Q: The target is the mannitol-specific phosphotransferase enzyme IIA component of Staphylococcus aureus: SELFSNDNIFLNVNVNSQNEAIEKAGKALVDSGAVTDAYIQAMKDREQVVSTFMGNGLAIPHGTDEAKTNVIHSGLTLLQIPEGVDWDGEVVKVVVGIAGKDGEHLDLLSKIAITFSEEENVDRIVQAKSAEEIKQVFEEADA

The starting design is an antibody Fv: VH: QVQLVQSGAEVKKPGASVKVSCKASGYTFIDKAYHWVRQAPGQGLEWMGYIIPLSGTTKYNEKFRGKATMTSDTSASTAYMELSSLRSDDTAVYYCARGTDLLGGLEYWGQGTTVTVSS VL: DIVMTQSPSTLSASVGDRVTITCKASQDISRKLAWYQQKPGKAPKLLISDANFLQSGVPSRFSGSGSGTEFTLTISSLQPDDFATYFCQQQDIDTWTFGQGTKLEIK

The two are predicted to dock like this:
Amino acid sequence: SELFSNDNIFLNVNVNSQNEAIEKAGKALVDSGAVTDAYIQAMKDREQVVSTFMGNGLAIPHGTDEAKTNVIHSGLTLLQIPEGVDWDGEVVKVVVGIAGKDGEHLDLLSKIAITFSEEENVDRIVQAKSAEEIKQVFEEADA
Amino acid sequence: QVQLVQSGAEVKKPGASVKVSCKASGYTFIDKAYHWVRQAPGQGLEWMGYIIPLSGTTKYNEKFRGKATMTSDTSASTAYMELSSLRSDDTAVYYCARGTDLLGGLEYWGQGTTVTVSS
Amino acid sequence: DIVMTQSPSTLSASVGDRVTITCKASQDISRKLAWYQQKPGKAPKLLISDANFLQSGVPSRFSGSGSGTEFTLTISSLQPDDFATYFCQQQDIDTWTFGQGTKLEIK
């Protein structure tokens, strides 16, 4: 059920680069206790294999397969970046950092993708003024 | 070494069903998504859907919803795809495939299973 | 639904030629495009992901380019092993669609 809480949604984030966005998402996962510090570099490494840009302004940075030993429990963080950030030539306005314990990351990815497949939902998330508005978009898509 | 080994060829009559298996080896089964792709004789590739065995989550190409059913058996490291109410135009090679995650393309493929539907 | 259209449907070429195959998407898919090679009786083989990322073990004569709606696969110097059918495939926002294929024939 609940993918996000108020503790893992960050509104009006400003970043100047892809790496900065990944670092902020990773730091949020560390601060929540979901991952160890080493997971942040794993997220950067994973981005170099194949971009985690998923379309519709969404990037989903997560660690390499080898980094599963750095995942303490599954966790998500959402960064709302209304001004956007360059992601290898694409504009990203939402970054969702993902850590999946025991392979749970694929289910998390799938649920996020369903929500972002509707451009209306993307607009609602990017324009949201509160974490509760963002949570509601995900809850409605899950129904 | 990652391998996907599919069940053997099937010959079926119209109206029957068929269940194709895809056994994974050389890697952890439950933390990957398994896709099914169809190729009718002399034609191109057609994505049918995927399953995530950990949760049983499926996503279907709408063309195949109600026709194909994707399941898995984690204890056997095997994904399954069942076709119901077979028709002659279901004659095709059916592939299972997986990638690293839901990004980046389908890196590993089974050898394909030929399903022939004839009266 | 996103439609992927390849051109040409069939391409005749000689060993040593530079060949280019085009894939056009019905809508902007950014760089979310893969290329596959398939030989008769065999499963497809992934060559390129994310428009231009060459897979491990794939010869450097293969390259991909493009973003948005138009993409190309280029083989810089055609070898005998390259005569096959090529498919593009998009995966923008967890959707999966193949192009109809391009058969690359000798001569």

How does it sit?

A: Numbering each chain sequentially, heavy Asp101 pairs with target Arg46 and hydrogen-bonds to His62, while heavy Leu103 rests against target Thr52, Met54 and Ile60. CDR-H2 meets the target helix around Asp107, and the light chain covers the loop around target Phe53. All structures and effects on binding here are computed, not measured.

Q: What does heavy D31S do?

A: Asp31, in CDR-H1, only grazes target Gly103 and Leu106. Computed binding goes down sharply, and no reliable pose emerges. Those faint contacts don't explain the loss. The starting design remains the current lead.

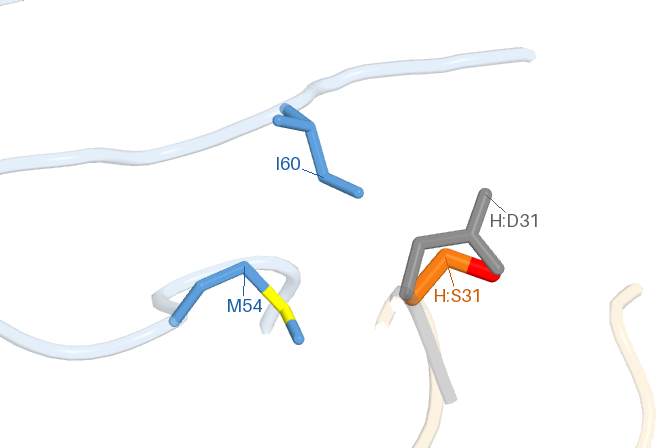
Heavy D31S near target Met54 and Ile60, with the old binder laid onto the new pose, the old side chain gray, the new orange and target residues blue. In every panel, a dashed line is a polar contact in that particular model; a bond that most other predictions lack is treated as absent in the text.

Q: And heavy T100L with light D94L?

A: Thr100, in CDR-H3, has no steady partner; Asp94, in CDR-L3, touches target Ala113. Computed binding goes up, and both mutations are kept. Leu100 lies against target Arg46, and Leu94 against Met54, Ser110 and Ala113. Added nonpolar contact probably helps, though neither mutation can be credited alone.

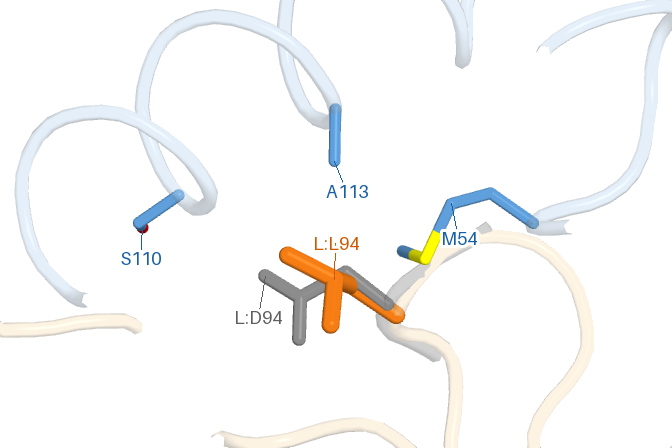
Light D94L beside target Met54, Ser110 and Ala113.

Q: What about heavy L100Q?

A: Leu100 leans on target Arg46. With glutamine, computed binding holds steady, so leucine stays. Gln100 merely brushes target Val49 and Asp65, suggesting that leucine's contact is dispensable.

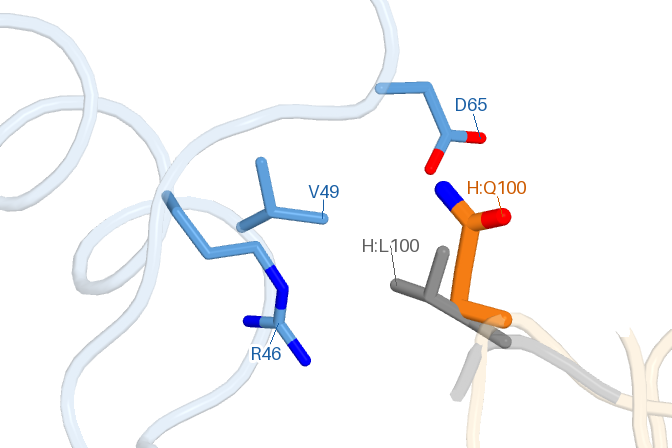
Heavy L100Q with target Arg46, Val49 and Asp65.

Q: How does heavy K32Y fare with heavy L103P?

A: Lys32, in CDR-H1, forms a salt bridge with target Asp65; Leu103, in CDR-H3, covers Thr52, Met54 and Ile60. Computed binding probably goes down, and neither is kept. Tyr32 makes only glancing contacts, Pro103 loses Thr52, and heavy Asp101 loses its bonds to target Arg46 and His62. Proline may distort the loop.

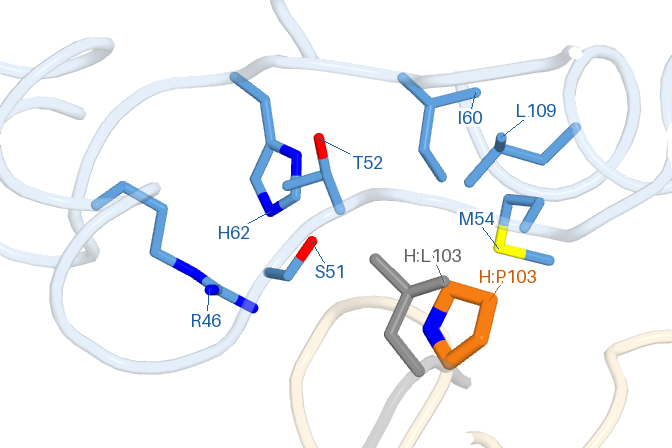
Heavy L103P among target Arg46, Thr52, Met54, Ile60 and His62.

Q: And heavy L103F?

A: Starting from the same leucine contacts, computed binding is about unchanged, and Leu103 stays. Phe103 keeps target Met54 and Ile60 and trades Thr52 for Leu109 and Ala113. This hydrophobic patch seems to accept a ring without rewarding it.

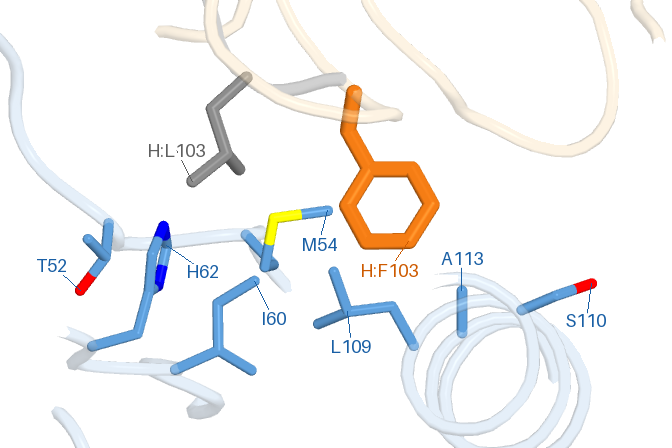
Heavy L103F with target Met54, Ile60, Leu109 and Ala113.

Q: What happens with heavy D101I plus light D50L?

A: Asp101 bonds to target Arg46 and His62; Asp50, in CDR-L2, skims Val50 and Ser51. Computed binding goes down steeply, so the pair is dropped. There is no trustworthy pose to inspect. Isoleucine cannot replace Asp101's polar bonds, a plausible cause, but D50L may contribute.

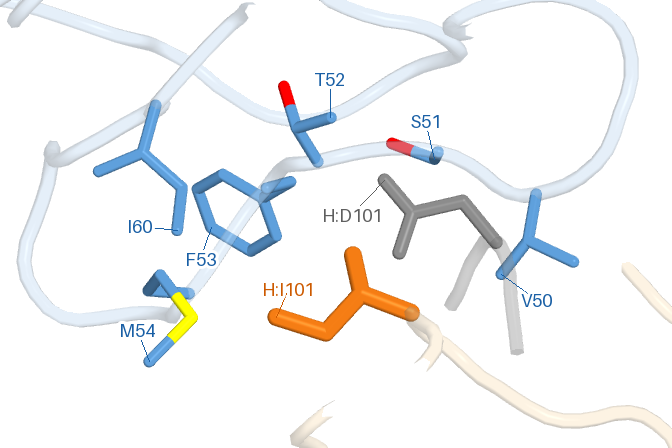
Heavy D101I near target Thr52, Phe53 and Met54, with the old binder overlaid on the new pose.

Q: What about heavy L100E?

A: Leu100 again starts against target Arg46. Computed binding stays about level, leaving the current lead in place. Glu100 sits near the like-charged target Asp65, and heavy Asp101 loses its hydrogen bond to His62; small packing gains elsewhere may compensate.

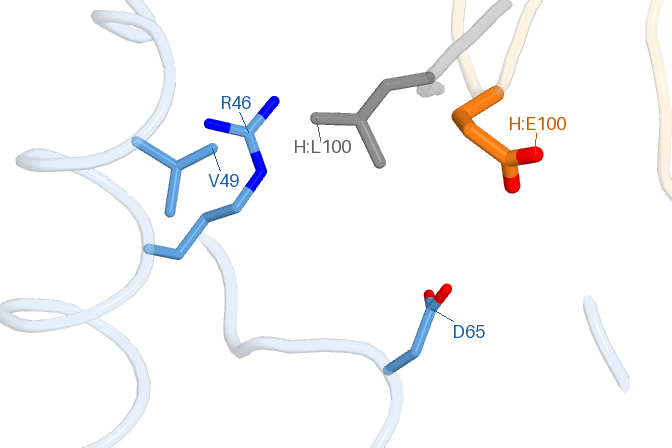
Heavy L100E beside target Arg46, Val49 and Asp65.

Q: And heavy L54V with light I93S?

A: Leu54, in CDR-H2, touches target Gly103 and Glu104. Ile93, in CDR-L3, shares a backbone hydrogen bond with target Met54 and contacts it, Ala113, Phe116 and Ser117. Computed binding hardly moves, and neither is kept. Val54 makes only faint contact and Ser93 retains just Ser117. New CDR-H1 contacts with target Lys68 and Asp102 may offset the losses.

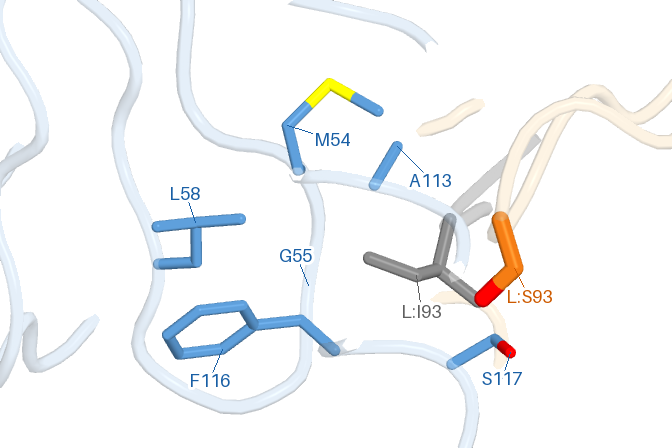
Light I93S with target Met54, Ala113, Phe116 and Ser117.

Q: The next step pairs heavy K32Y with light I93L. What follows?

A: Lys32 pairs with target Asp65, and Ile93 has the contacts just described. Computed binding goes up, making this the current lead. Tyr32 hydrogen-bonds to Asp65, Leu93 keeps the backbone bond while shifting toward target Gly55 and Asn56, and heavy Asp31 gains a salt bridge to target Lys68. Either mutation could be responsible, but Asp65 apparently needs no positive partner.

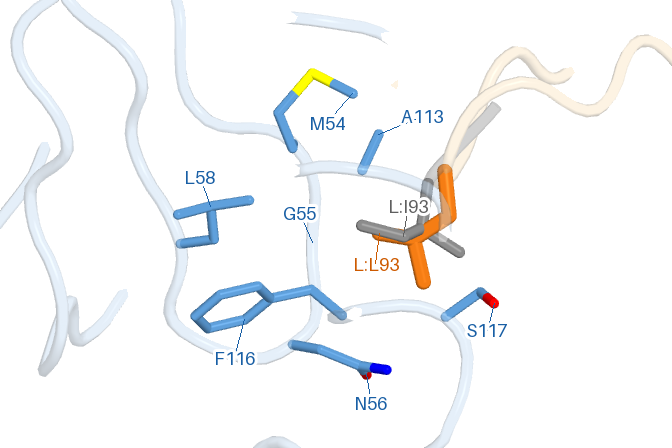
Light I93L near target Met54, Gly55 and Asn56.

Q: What does light S30Y do?

A: Ser30, in CDR-L1, touches target Glu90. With tyrosine, computed binding goes up, and the mutation is carried forward. Its ring spans target Phe53, Gly55 and Glu90. The broader coverage likely outweighs the loss of light Leu93's backbone bond.

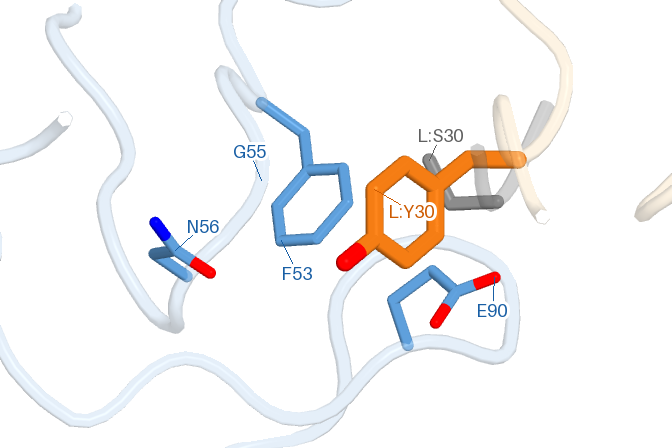
Light S30Y beside target Phe53, Gly55 and Glu90.

Q: How about heavy T28N with heavy L100A?

A: Thr28, in CDR-H1, grazes target Lys68, and Leu100 rests on Arg46. Computed binding goes down; both are discarded. Asn28 scarcely reaches target Asp102, and Ala100 has no stable contact. Since glutamine and glutamate are tolerated at 100, length may matter more than chemistry there, though T28N could share the blame.

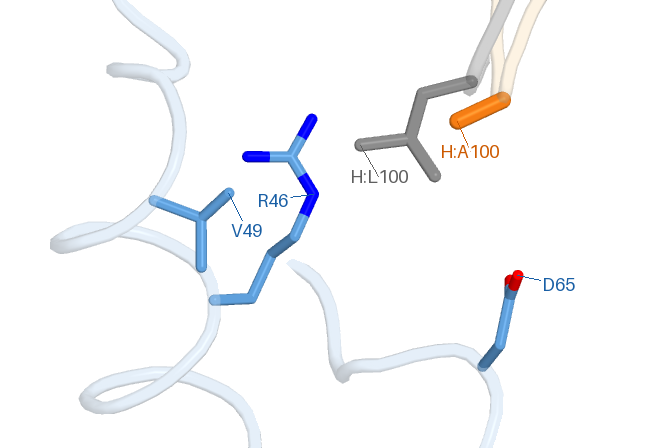
Heavy L100A with target Arg46, Val49 and Asp65.

Q: And light Y30N with light L94R?

A: Tyr30 covers target Phe53, Gly55 and Glu90; Leu94 now touches Ala113 and Ile114. Computed binding goes down a long way, so the current lead stands. Asn30 loses Gly55, while Arg94 moves to target Ser117 and pairs with Glu118. That salt bridge seemingly cannot repay the packing lost across both positions.

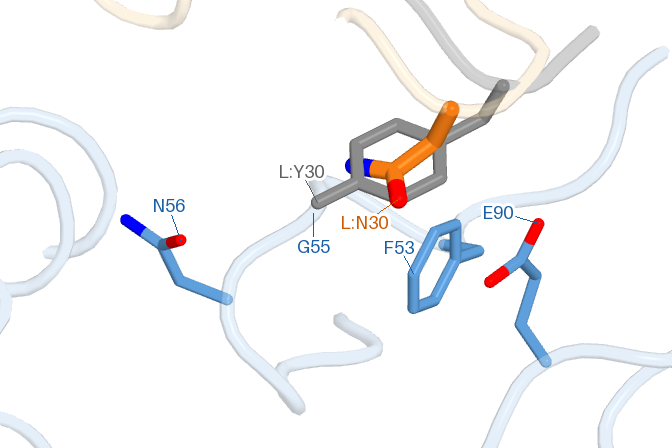
Light Y30N near target Phe53, Gly55 and Glu90.

Q: What about light F53K?

A: The binder's Phe53, in CDR-L2, only brushes target Gln48 and Val49. Computed binding goes up slightly, and lysine is kept. It hydrogen-bonds to the backbone of Gln48, so a flexible donor may suit this helix end better than a loosely placed ring.

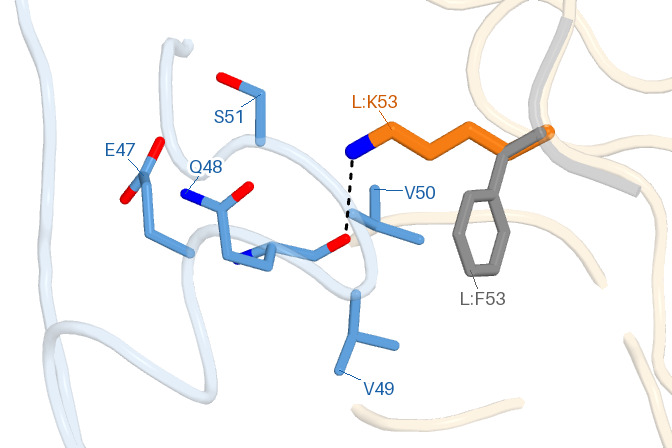
Light F53K beside target Gln48 and Val49.

Q: What comes of heavy L54S with heavy L103P?

A: Leu54 contacts target Gly103 and Glu104; Leu103 contacts Thr52, Met54 and Ile60. Computed binding goes down, and both leucines stay. Ser54 hydrogen-bonds to the backbone of Gly103, but Pro103 retains only Met54. Lost hydrophobic contact is a likely cause, although neither step with proline isolates it.

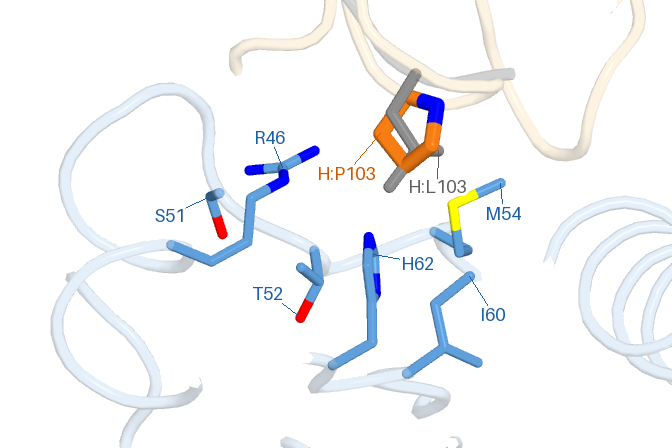
Heavy L103P with target Thr52, Met54 and Ile60.

Q: And heavy D31S with light K32R?

A: Asp31 now pairs with target Lys68. Light Lys32, in CDR-L1, bonds to the backbone of target Phe53 and touches Met54. Computed binding goes down, and neither is adopted. Ser31 makes only marginal contacts, and Arg32 moves its hydrogen bond to the backbone of Met54. The lost salt bridge may matter, but D31S also hurts in the starting design, which lacks that bridge, so Asp31 may have another role.

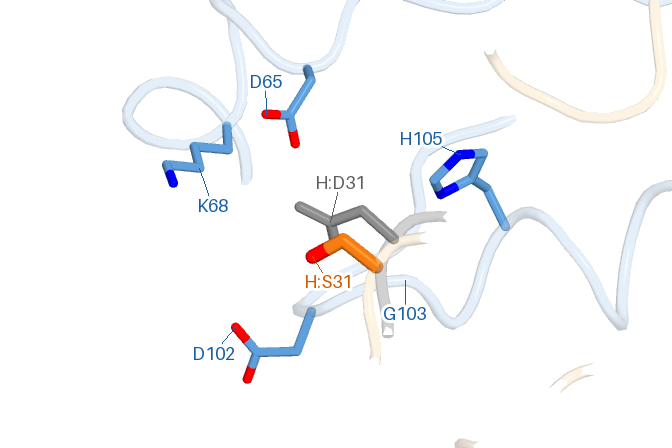
Heavy D31S among target Asp65, Lys68, Asp102 and Gly103.

Q: Which design comes out best overall?

A: The one carrying heavy K32Y and T100L with light S30Y, F53K, I93L and D94L: VH: QVQLVQSGAEVKKPGASVKVSCKASGYTFIDYAYHWVRQAPGQGLEWMGYIIPLSGTTKYNEKFRGKATMTSDTSASTAYMELSSLRSDDTAVYYCARGLDLLGGLEYWGQGTTVTVSS VL: DIVMTQSPSTLSASVGDRVTITCKASQDIYRKLAWYQQKPGKAPKLLISDANKLQSGVPSRFSGSGSGTEFTLTISSLQPDDFATYFCQQQDLLTWTFGQGTKLEIK

Its computed binding is far above the starting design's, and its interface is confidently predicted.

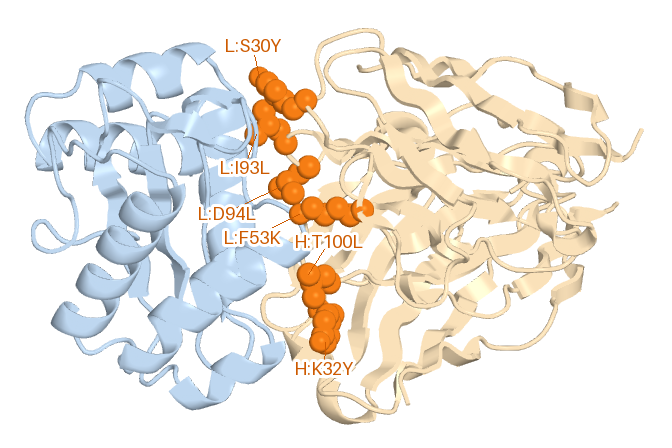
The final complex, with the target pale blue, the binder pale orange and side chains that differ from the start as orange spheres.

Q: What does this target want from a binder?

A: The predictions favor hydrophobic cover over target Met54, Ile60 and Ala113, from leucine or phenylalanine at heavy 103 and leucines at light 93 and 94. They also favor a broad ring at light 30, across target Phe53, Gly55 and Glu90.

Around that core they prefer polar partners: heavy Asp101 for target Arg46 and His62, heavy Asp31 near Lys68, heavy Tyr32 for Asp65, and light Lys32 and Lys53 for the target backbone. Heavy 100 accepts several longer side chains.

They disfavor serine at heavy 31. On the evidence of paired mutations only, they also argue against proline at heavy 103, alanine at heavy 100, hydrophobic replacements for heavy Asp101 and light Asp50, and asparagine at light 30 with arginine at light 94.